# A nanobody against a DUF4258 protein

Our target is a DUF4258 domain-containing protein from unclassified Chloroflexota.

Target sequence: MYITDVEDLLARRQTLRLSDHALREAHKESLRASDIFHAIFNGRLLEHYPDRERVLIAGPALQLDLDVHVVCEYSDPVELVAVTIYIPDRPKWINAVLRTRGRQPAIRREDLEKRAHV

Starting nanobody, numbered sequentially along the chain: QVQLQESGGGLVQAGGSLRLSCAASGTDFSLKTYGWYRQAPGKEREFVATIFKRGRLSYADSVKGRFTISRDNAKNTVYLQMNSLKPEDTAVYYCAVRNQGSAQLFYWGQGTQVTVSS

Modelled complex:
Amino acid sequence: MYITDVEDLLARRQTLRLSDHALREAHKESLRASDIFHAIFNGRLLEHYPDRERVLIAGPALQLDLDVHVVCEYSDPVELVAVTIYIPDRPKWINAVLRTRGRQPAIRREDLEKRAHV
Amino acid sequence: QVQLQESGGGLVQAGGSLRLSCAASGTDFSLKTYGWYRQAPGKEREFVATIFKRGRLSYADSVKGRFTISRDNAKNTVYLQMNSLKPEDTAVYYCAVRNQGSAQLFYWGQGTQVTVSS
């Protein structure tokens, strides 16, 4: 119930699951699962919704100059669930950026994970 | 591939102390987030303590004030000092290192048994 920051939330969980809804919302914005993960792992706690056991995390999309919001549910003590993602105050310029970005392969995630394996 | 080897488990009487060690290899020597989890028979694996890469500490309420997590970066080793042990602390203790960018939040060690007799 007492949430101090995103790192502490992650430390107390064993898995992070991306819900089907979160993945569909990401797809609508030409964002991928990797963007949801990146935003959560590099994000900050923006809001806490204790009645629904949810937090709003603000963080960067992968390899984009774009902040996204991810809502996570912490009701399960083992599994954190990403329930949705959206671009706050969606700017008009982002359509061009996302169109270009859609050409980049998911292999970029392996580059970001170099530190986790070493 | 990162490898974690726990040691220091054993049988101890209630009120006693034990120090667990976790030697990490196959990863860089730099700052990573490490933690300890435990699993009692018939129960789910639960969070015990974490030491974040910049040195901040976090503990489960059930062990706060009795357990201390620490690390020695020169030895690439994480410790769990367990004082005032209780029978309910009996479990297999797992060392863990943060895995970023995936659904699995940790890489796990093999575990070491701690048994606290009354």

All the structures and binding effects here, however plausible, are computed predictions and not measurements.

## CDR3 and CDR2

We begin with G to V at binder position 101, in CDR3, where the glycine only grazes the target's F37 and F41. Predicted affinity falls sharply against the starting design, our reference. Valine grazes the same rings, so the contacts don't explain the loss. Perhaps its branched side chain strains the loop.

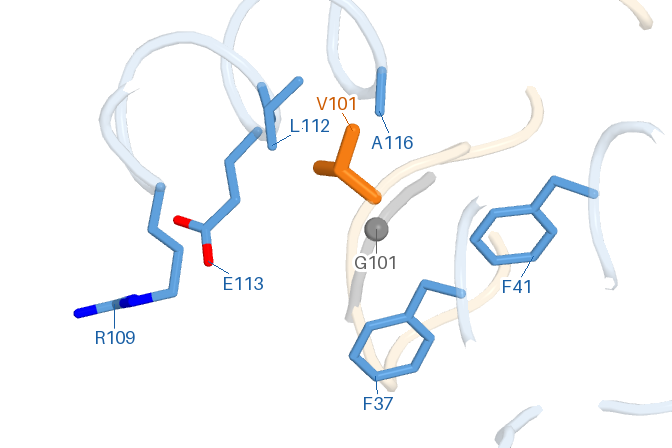
G to V at 101 with target F37, F41, R109, L112, E113 and A116; the old side chain is gray, the new one orange and the target's residues blue. Each close-up shows one of several predicted models, with close polar atoms joined by dashes; only those that persist from model to model count as bonds in the text.

Now to CDR2, and F to K at position 52. The phenylalanine rests against E7 and A11 on a target helix. Here predicted affinity drops a long way. Lysine still touches E7 but loses A11, and hydrogen bonds from binder R45 to target Q14 and binder S58 to target R12 disappear. A flexible, charged chain probably covers this helix less well than a flat ring.

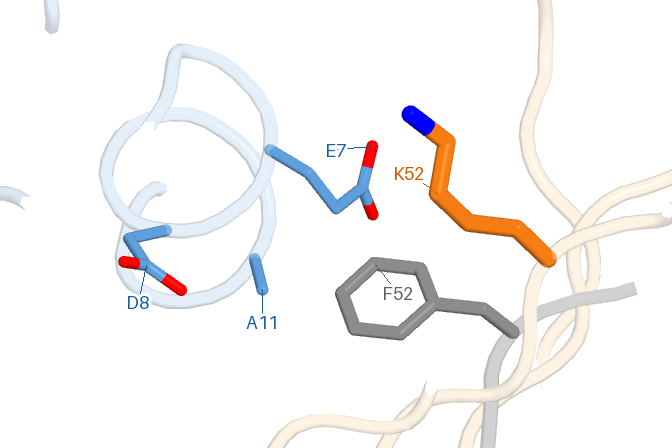
F to K at 52, with target E7, D8 and A11.

Back in CDR3, we have L to I at position 105. This leucine nestles among the target's L10, R13, Q14, T15, L16 and F41, and shares a backbone hydrogen bond with Q14. The substitution brings a steep fall in predicted affinity, and the binder can no longer be placed reliably. Isoleucine is just as hydrophobic but branches nearer the backbone, which suggests that shape matters in this pocket.

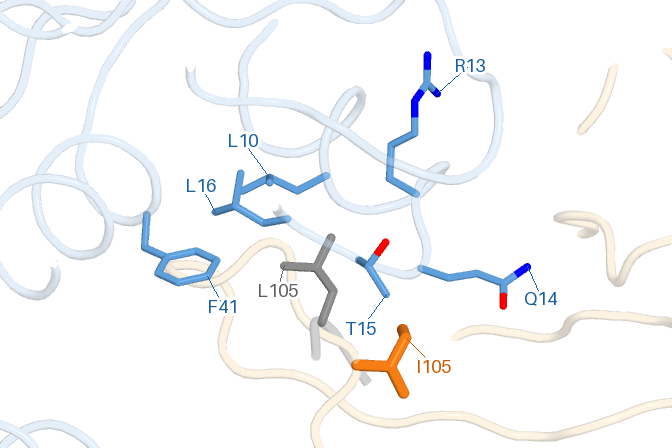
L to I at 105, laid onto the reference pose, with target L10, R13 to L16 and F41.

Take G to F at position 101, again replacing the glycine at the edge of target F37 and F41. Predicted affinity falls heavily. You might expect the rings to stack, but the new one only brushes them. Like valine, it may disturb the loop while burying little.

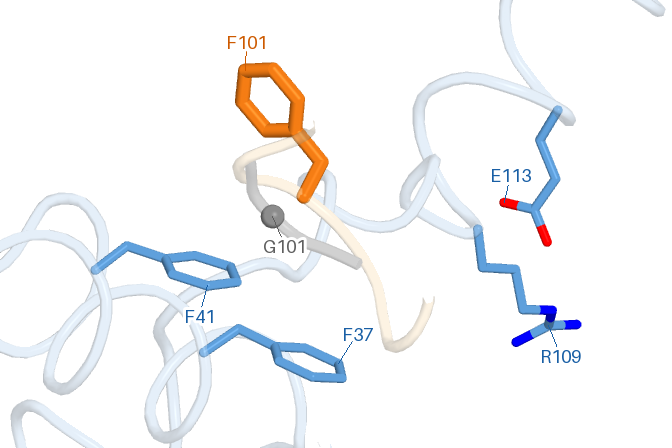
G to F at 101, with target F37, F41, R109 and E113.

Next is R to K at position 98 of CDR3. The arginine lies against target L10 and donates a hydrogen bond to its backbone. With lysine, predicted affinity falls. The bond is gone, and only faint contact with L10 and A11 remains. Positive charge alone seems insufficient without arginine's reach and broad hydrogen-bonding tip.

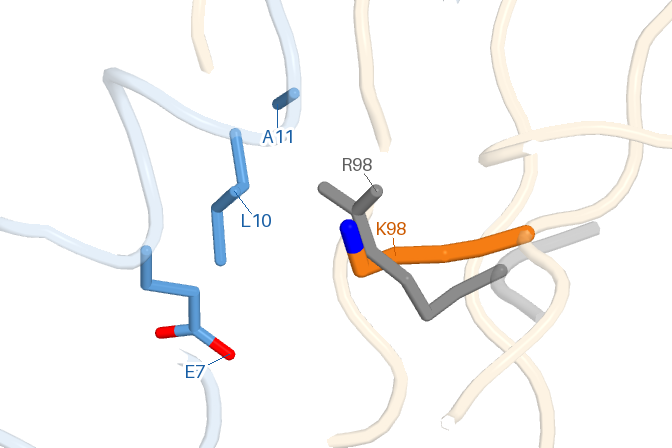
R to K at 98, with target E7, L10 and A11.

Consider F to H at position 106, also in CDR3, where the ring sits against target A11. Predicted affinity rises, and this variant becomes the reference. Histidine keeps the A11 contact and adds a hydrogen bond to the backbone of target R13. The likely advantage is a ring that can both pack and satisfy a polar group where the helix ends.

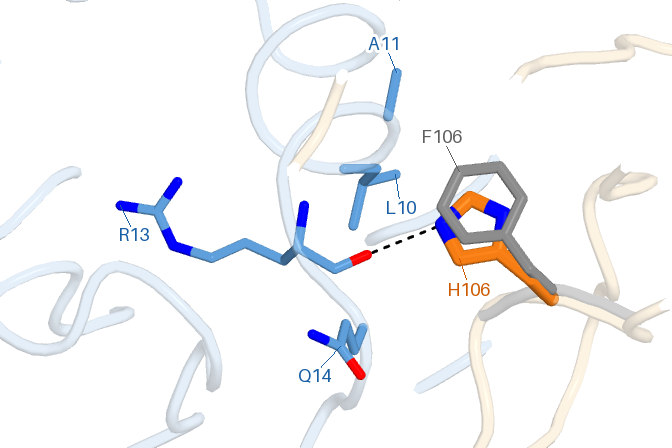
F to H at 106, with target L10, A11, R13 and Q14.

We return to R98 with R to I. In the new reference, the arginine touches target L10 and forms a salt bridge with E7. Predicted affinity falls substantially. Isoleucine hardly reaches A11. Binder R56 gains salt bridges to target E7 and D8, but in the framework Y37 loses its bond to target R13 and R45 lets go of Q14. That suggests the long arginine helps keep the whole binder seated.

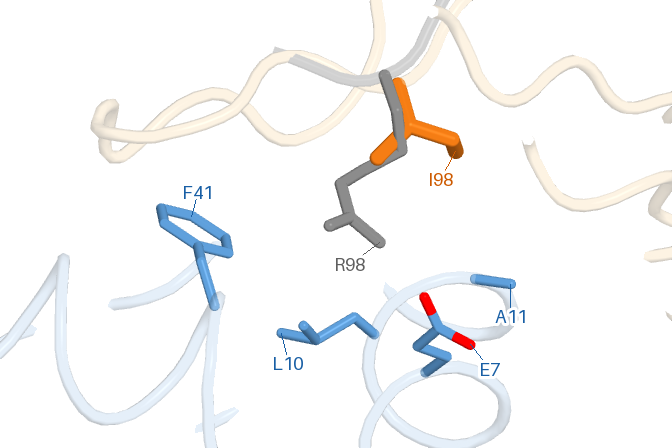
R to I at 98, with target E7, L10, A11 and F41.

This variant combines F to N at position 52 with N to Y at position 99. F52 covers target E7 and A11, while N99, in CDR3, skims F41. The pair causes a large fall in predicted affinity. N52 makes no lasting contact, and Y99 still only skims F41. Binder T50 gains a hydrogen bond to target E7, but the same Y37 and R45 contacts vanish. Losing the ring at 52 is a plausible cause, given the lysine variant, though we can't separate the two substitutions.

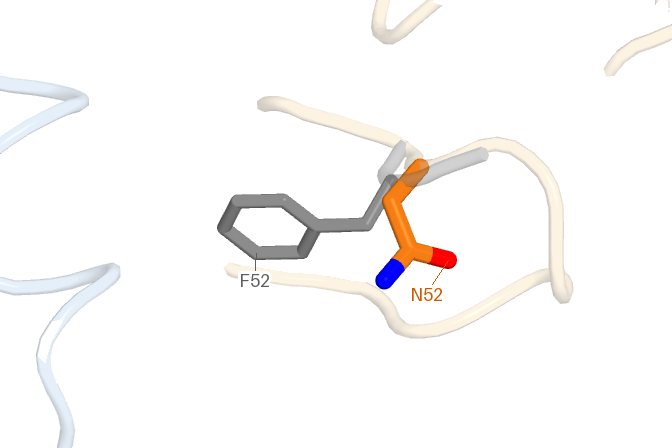
F to N at 52, with the old binder laid onto the new pose and no target residue near enough to draw.

## The middle and base of CDR3

Here is G to D at position 101, the glycine bordering target F37 and F41. Predicted affinity holds about steady, so we keep the reference. Aspartate makes only glancing contact with F41. Evidently glycine isn't essential. Aspartate is small and polar, and may suit an exposed turn better than valine or phenylalanine does.

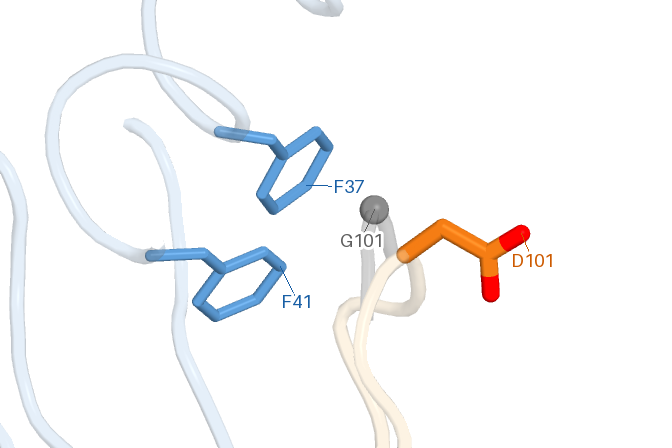
G to D at 101, with target F37 and F41.

Now we pair S to A at position 102 with L to R at position 105. The serine lightly touches target F37 and F41, and the leucine fills the pocket lined by L10, L16 and F41. Predicted affinity plunges, and no dependable binding pose emerges. Putting a charge into that hydrophobic pocket is the likelier problem, although alanine's share is unknown.

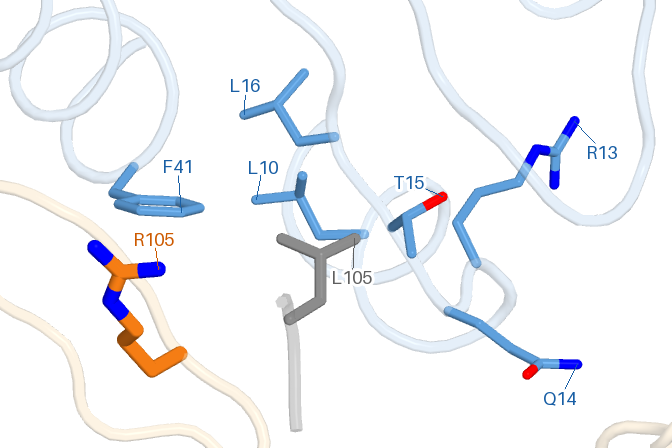
L to R at 105, laid onto the reference pose, with target L10, R13 to L16 and F41.

Another pair is R to Y at position 54 and A to P at position 103. R54, in CDR2, has no persistent contact with the target, while A103 forms a backbone hydrogen bond with L16 on a target strand. Together they raise predicted affinity, and both enter the reference alongside H106.

Y54 stays clear of the target. P103 keeps the backbone bond and now packs against L16 and F37, while binder H106 gains a hydrogen bond to the backbone of target A11. Proline may add hydrophobic contact while steadying the loop, but neither substitution is tested alone, so the credit goes to the pair.

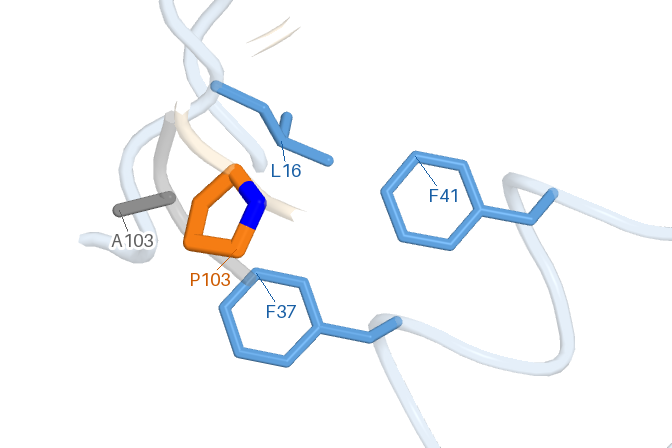
A to P at 103, with target L16, F37 and F41.

## CDR1 and CDR3

In CDR1 we have D to T at position 28, a residue with no regular contact with the target. Predicted affinity is essentially unchanged, and the reference keeps its aspartate. Threonine doesn't engage the target either, which is probably why removing the charge matters so little.

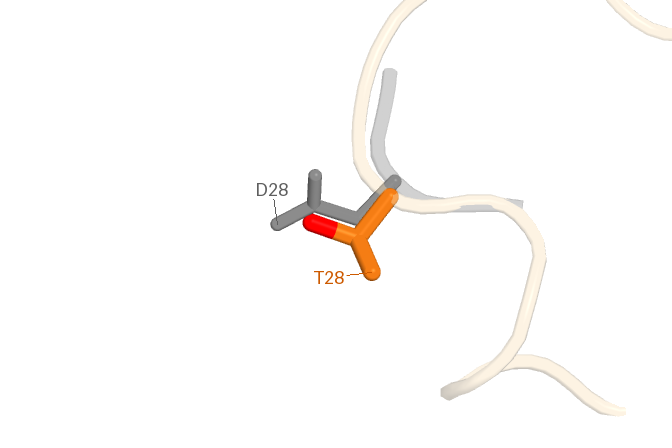
D to T at 28, with no target residue near enough to draw.

What about H to F at position 106, restoring the original residue? The histidine lies against target A11 and hydrogen-bonds to the backbones of A11 and R13. Predicted affinity falls, so histidine stays. Phenylalanine keeps the packing but makes neither bond. Elsewhere, binder R98 gains contact with target L10, and P103 loses contact with L16. The polar ring is thus favored in both backgrounds, probably for its hydrogen bonding.

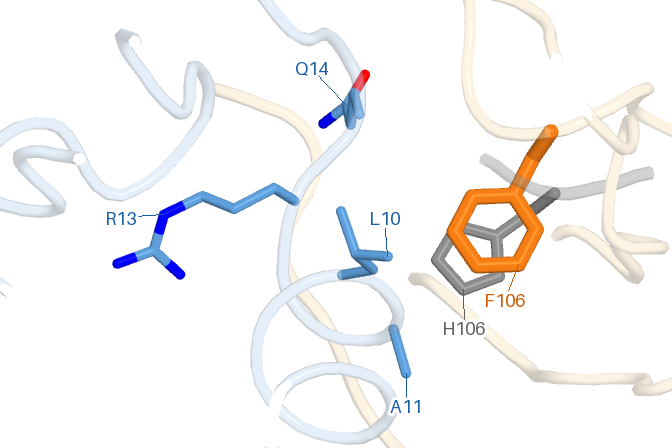
H to F at 106, with target L10, A11, R13 and Q14.

Then comes Q to P at position 100, where the glutamine has no stable contact with the target. Predicted affinity hardly moves, and the reference stands. Proline is likewise out of contact, and the loop apparently accommodates its rigidity here.

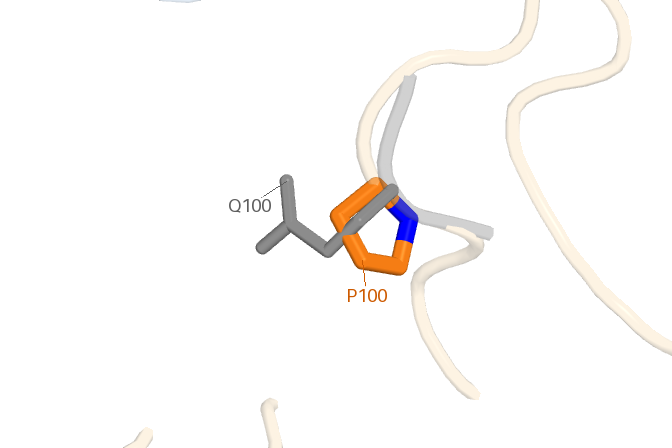
Q to P at 100, with no target residue near enough to draw.

We turn to L to Q at position 105, replacing the leucine held between target L10, F41 and the stretch from R13 to L16. The fall in predicted affinity is severe, and the complex has no trustworthy pose. Glutamine is of similar size, but its amide is probably costly to bury among hydrophobic side chains.

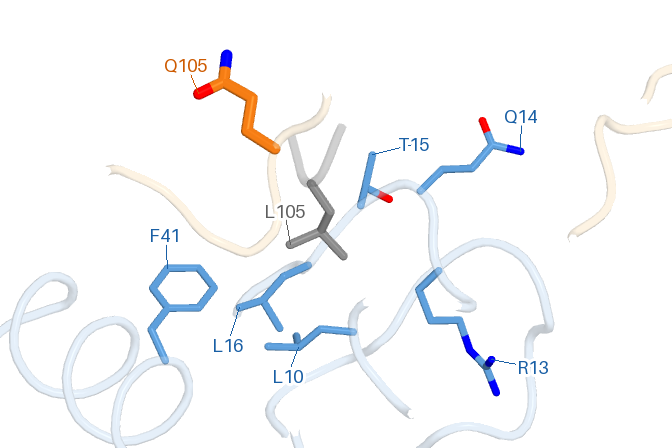
L to Q at 105, laid onto the reference pose, with target L10, R13 to L16 and F41.

Now two neighbors change together, L to W at position 105 and H to G at position 106. The leucine occupies its pocket, and the histidine bonds to the target backbone at A11 and R13. Predicted affinity falls far below the reference, and the binder's position becomes uncertain. Tryptophan may be too bulky, and glycine has no side chain to make those bonds. Either could be responsible, or both.

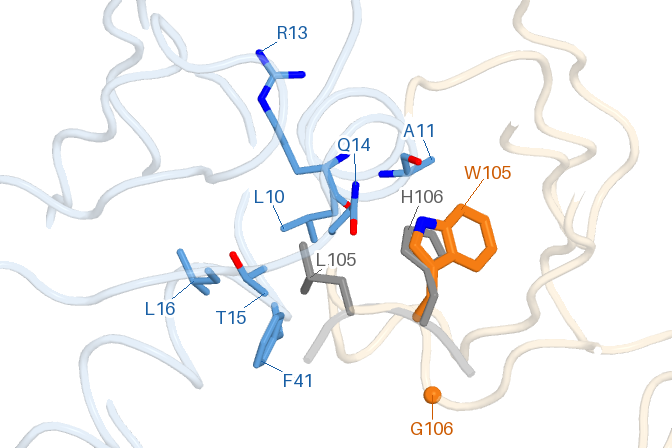
L to W at 105 and H to G at 106, laid onto the reference pose, with target L10, A11, R13 to L16 and F41.

Let's look at S to P at position 102, where the serine in the reference just brushes target F41. Predicted affinity falls by a wide margin. The new proline does pack against F37 and F41, but its neighbor, binder P103, loses its packing on L16 and F37. Consecutive prolines may force the loop into a less suitable shape, so that a new contact comes at the expense of better ones.

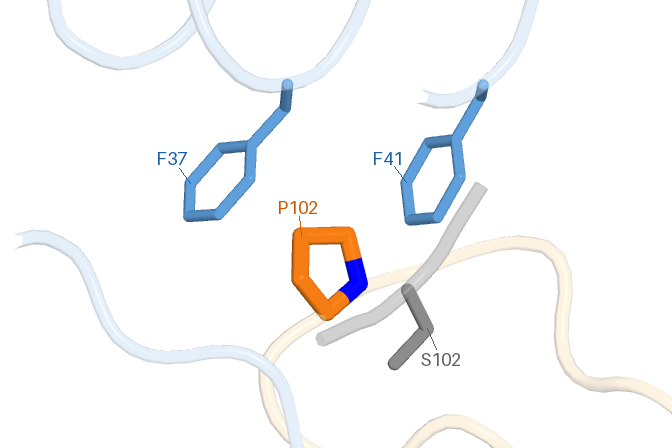
S to P at 102, with target F37 and F41.

## The whole interface

The best design carries R to Y at position 54, A to P at position 103 and F to H at position 106. Its predicted affinity is far above that of the starting nanobody, and its interface is modelled with confidence.

Final sequence: QVQLQESGGGLVQAGGSLRLSCAASGTDFSLKTYGWYRQAPGKEREFVATIFKYGRLSYADSVKGRFTISRDNAKNTVYLQMNSLKPEDTAVYYCAVRNQGSPQLHYWGQGTQVTVSS

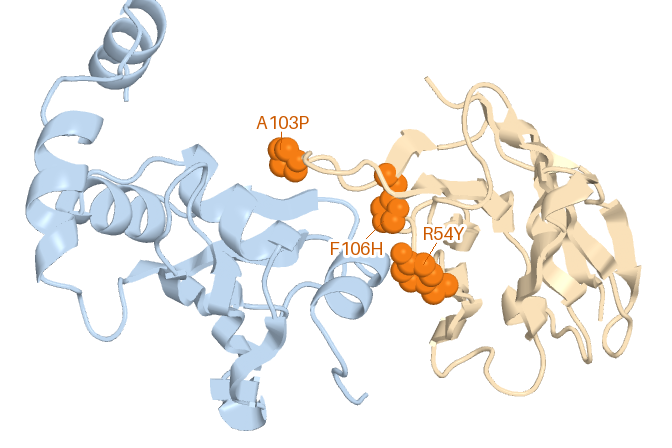
The final complex, with the target pale blue, the binder pale orange and the side chains that differ from the start as orange spheres.

So what does this target want? The predictions favor, above all, leucine at binder position 105, in the pocket formed by target L10, L16 and F41. Beside it they favor histidine at 106, a ring that can hydrogen-bond to the backbone of target A11 and R13. Proline at 103, which arrives together with tyrosine at 54, packs on target L16 and F37 while preserving the backbone bond to the strand.

Along the target helix, the predictions favor an aromatic ring at binder position 52, over E7 and A11, and arginine at 98, although its contacts vary between models. Binder R56, S58 and Y59 supply polar contacts to target D5, D8 and R12, and framework residues Y37, R45, F47 and W108 meet the stretch from A11 to Q14. None of those is varied, so their preferences remain open.

The predictions argue against a differently shaped or polar side chain at 105, lysine or isoleucine at 98, losing the ring at 52, bulky hydrophobic residues at 101 and proline at 102 beside P103. They tolerate threonine at 28, proline at 100 and aspartate at 101, but show no gain from them.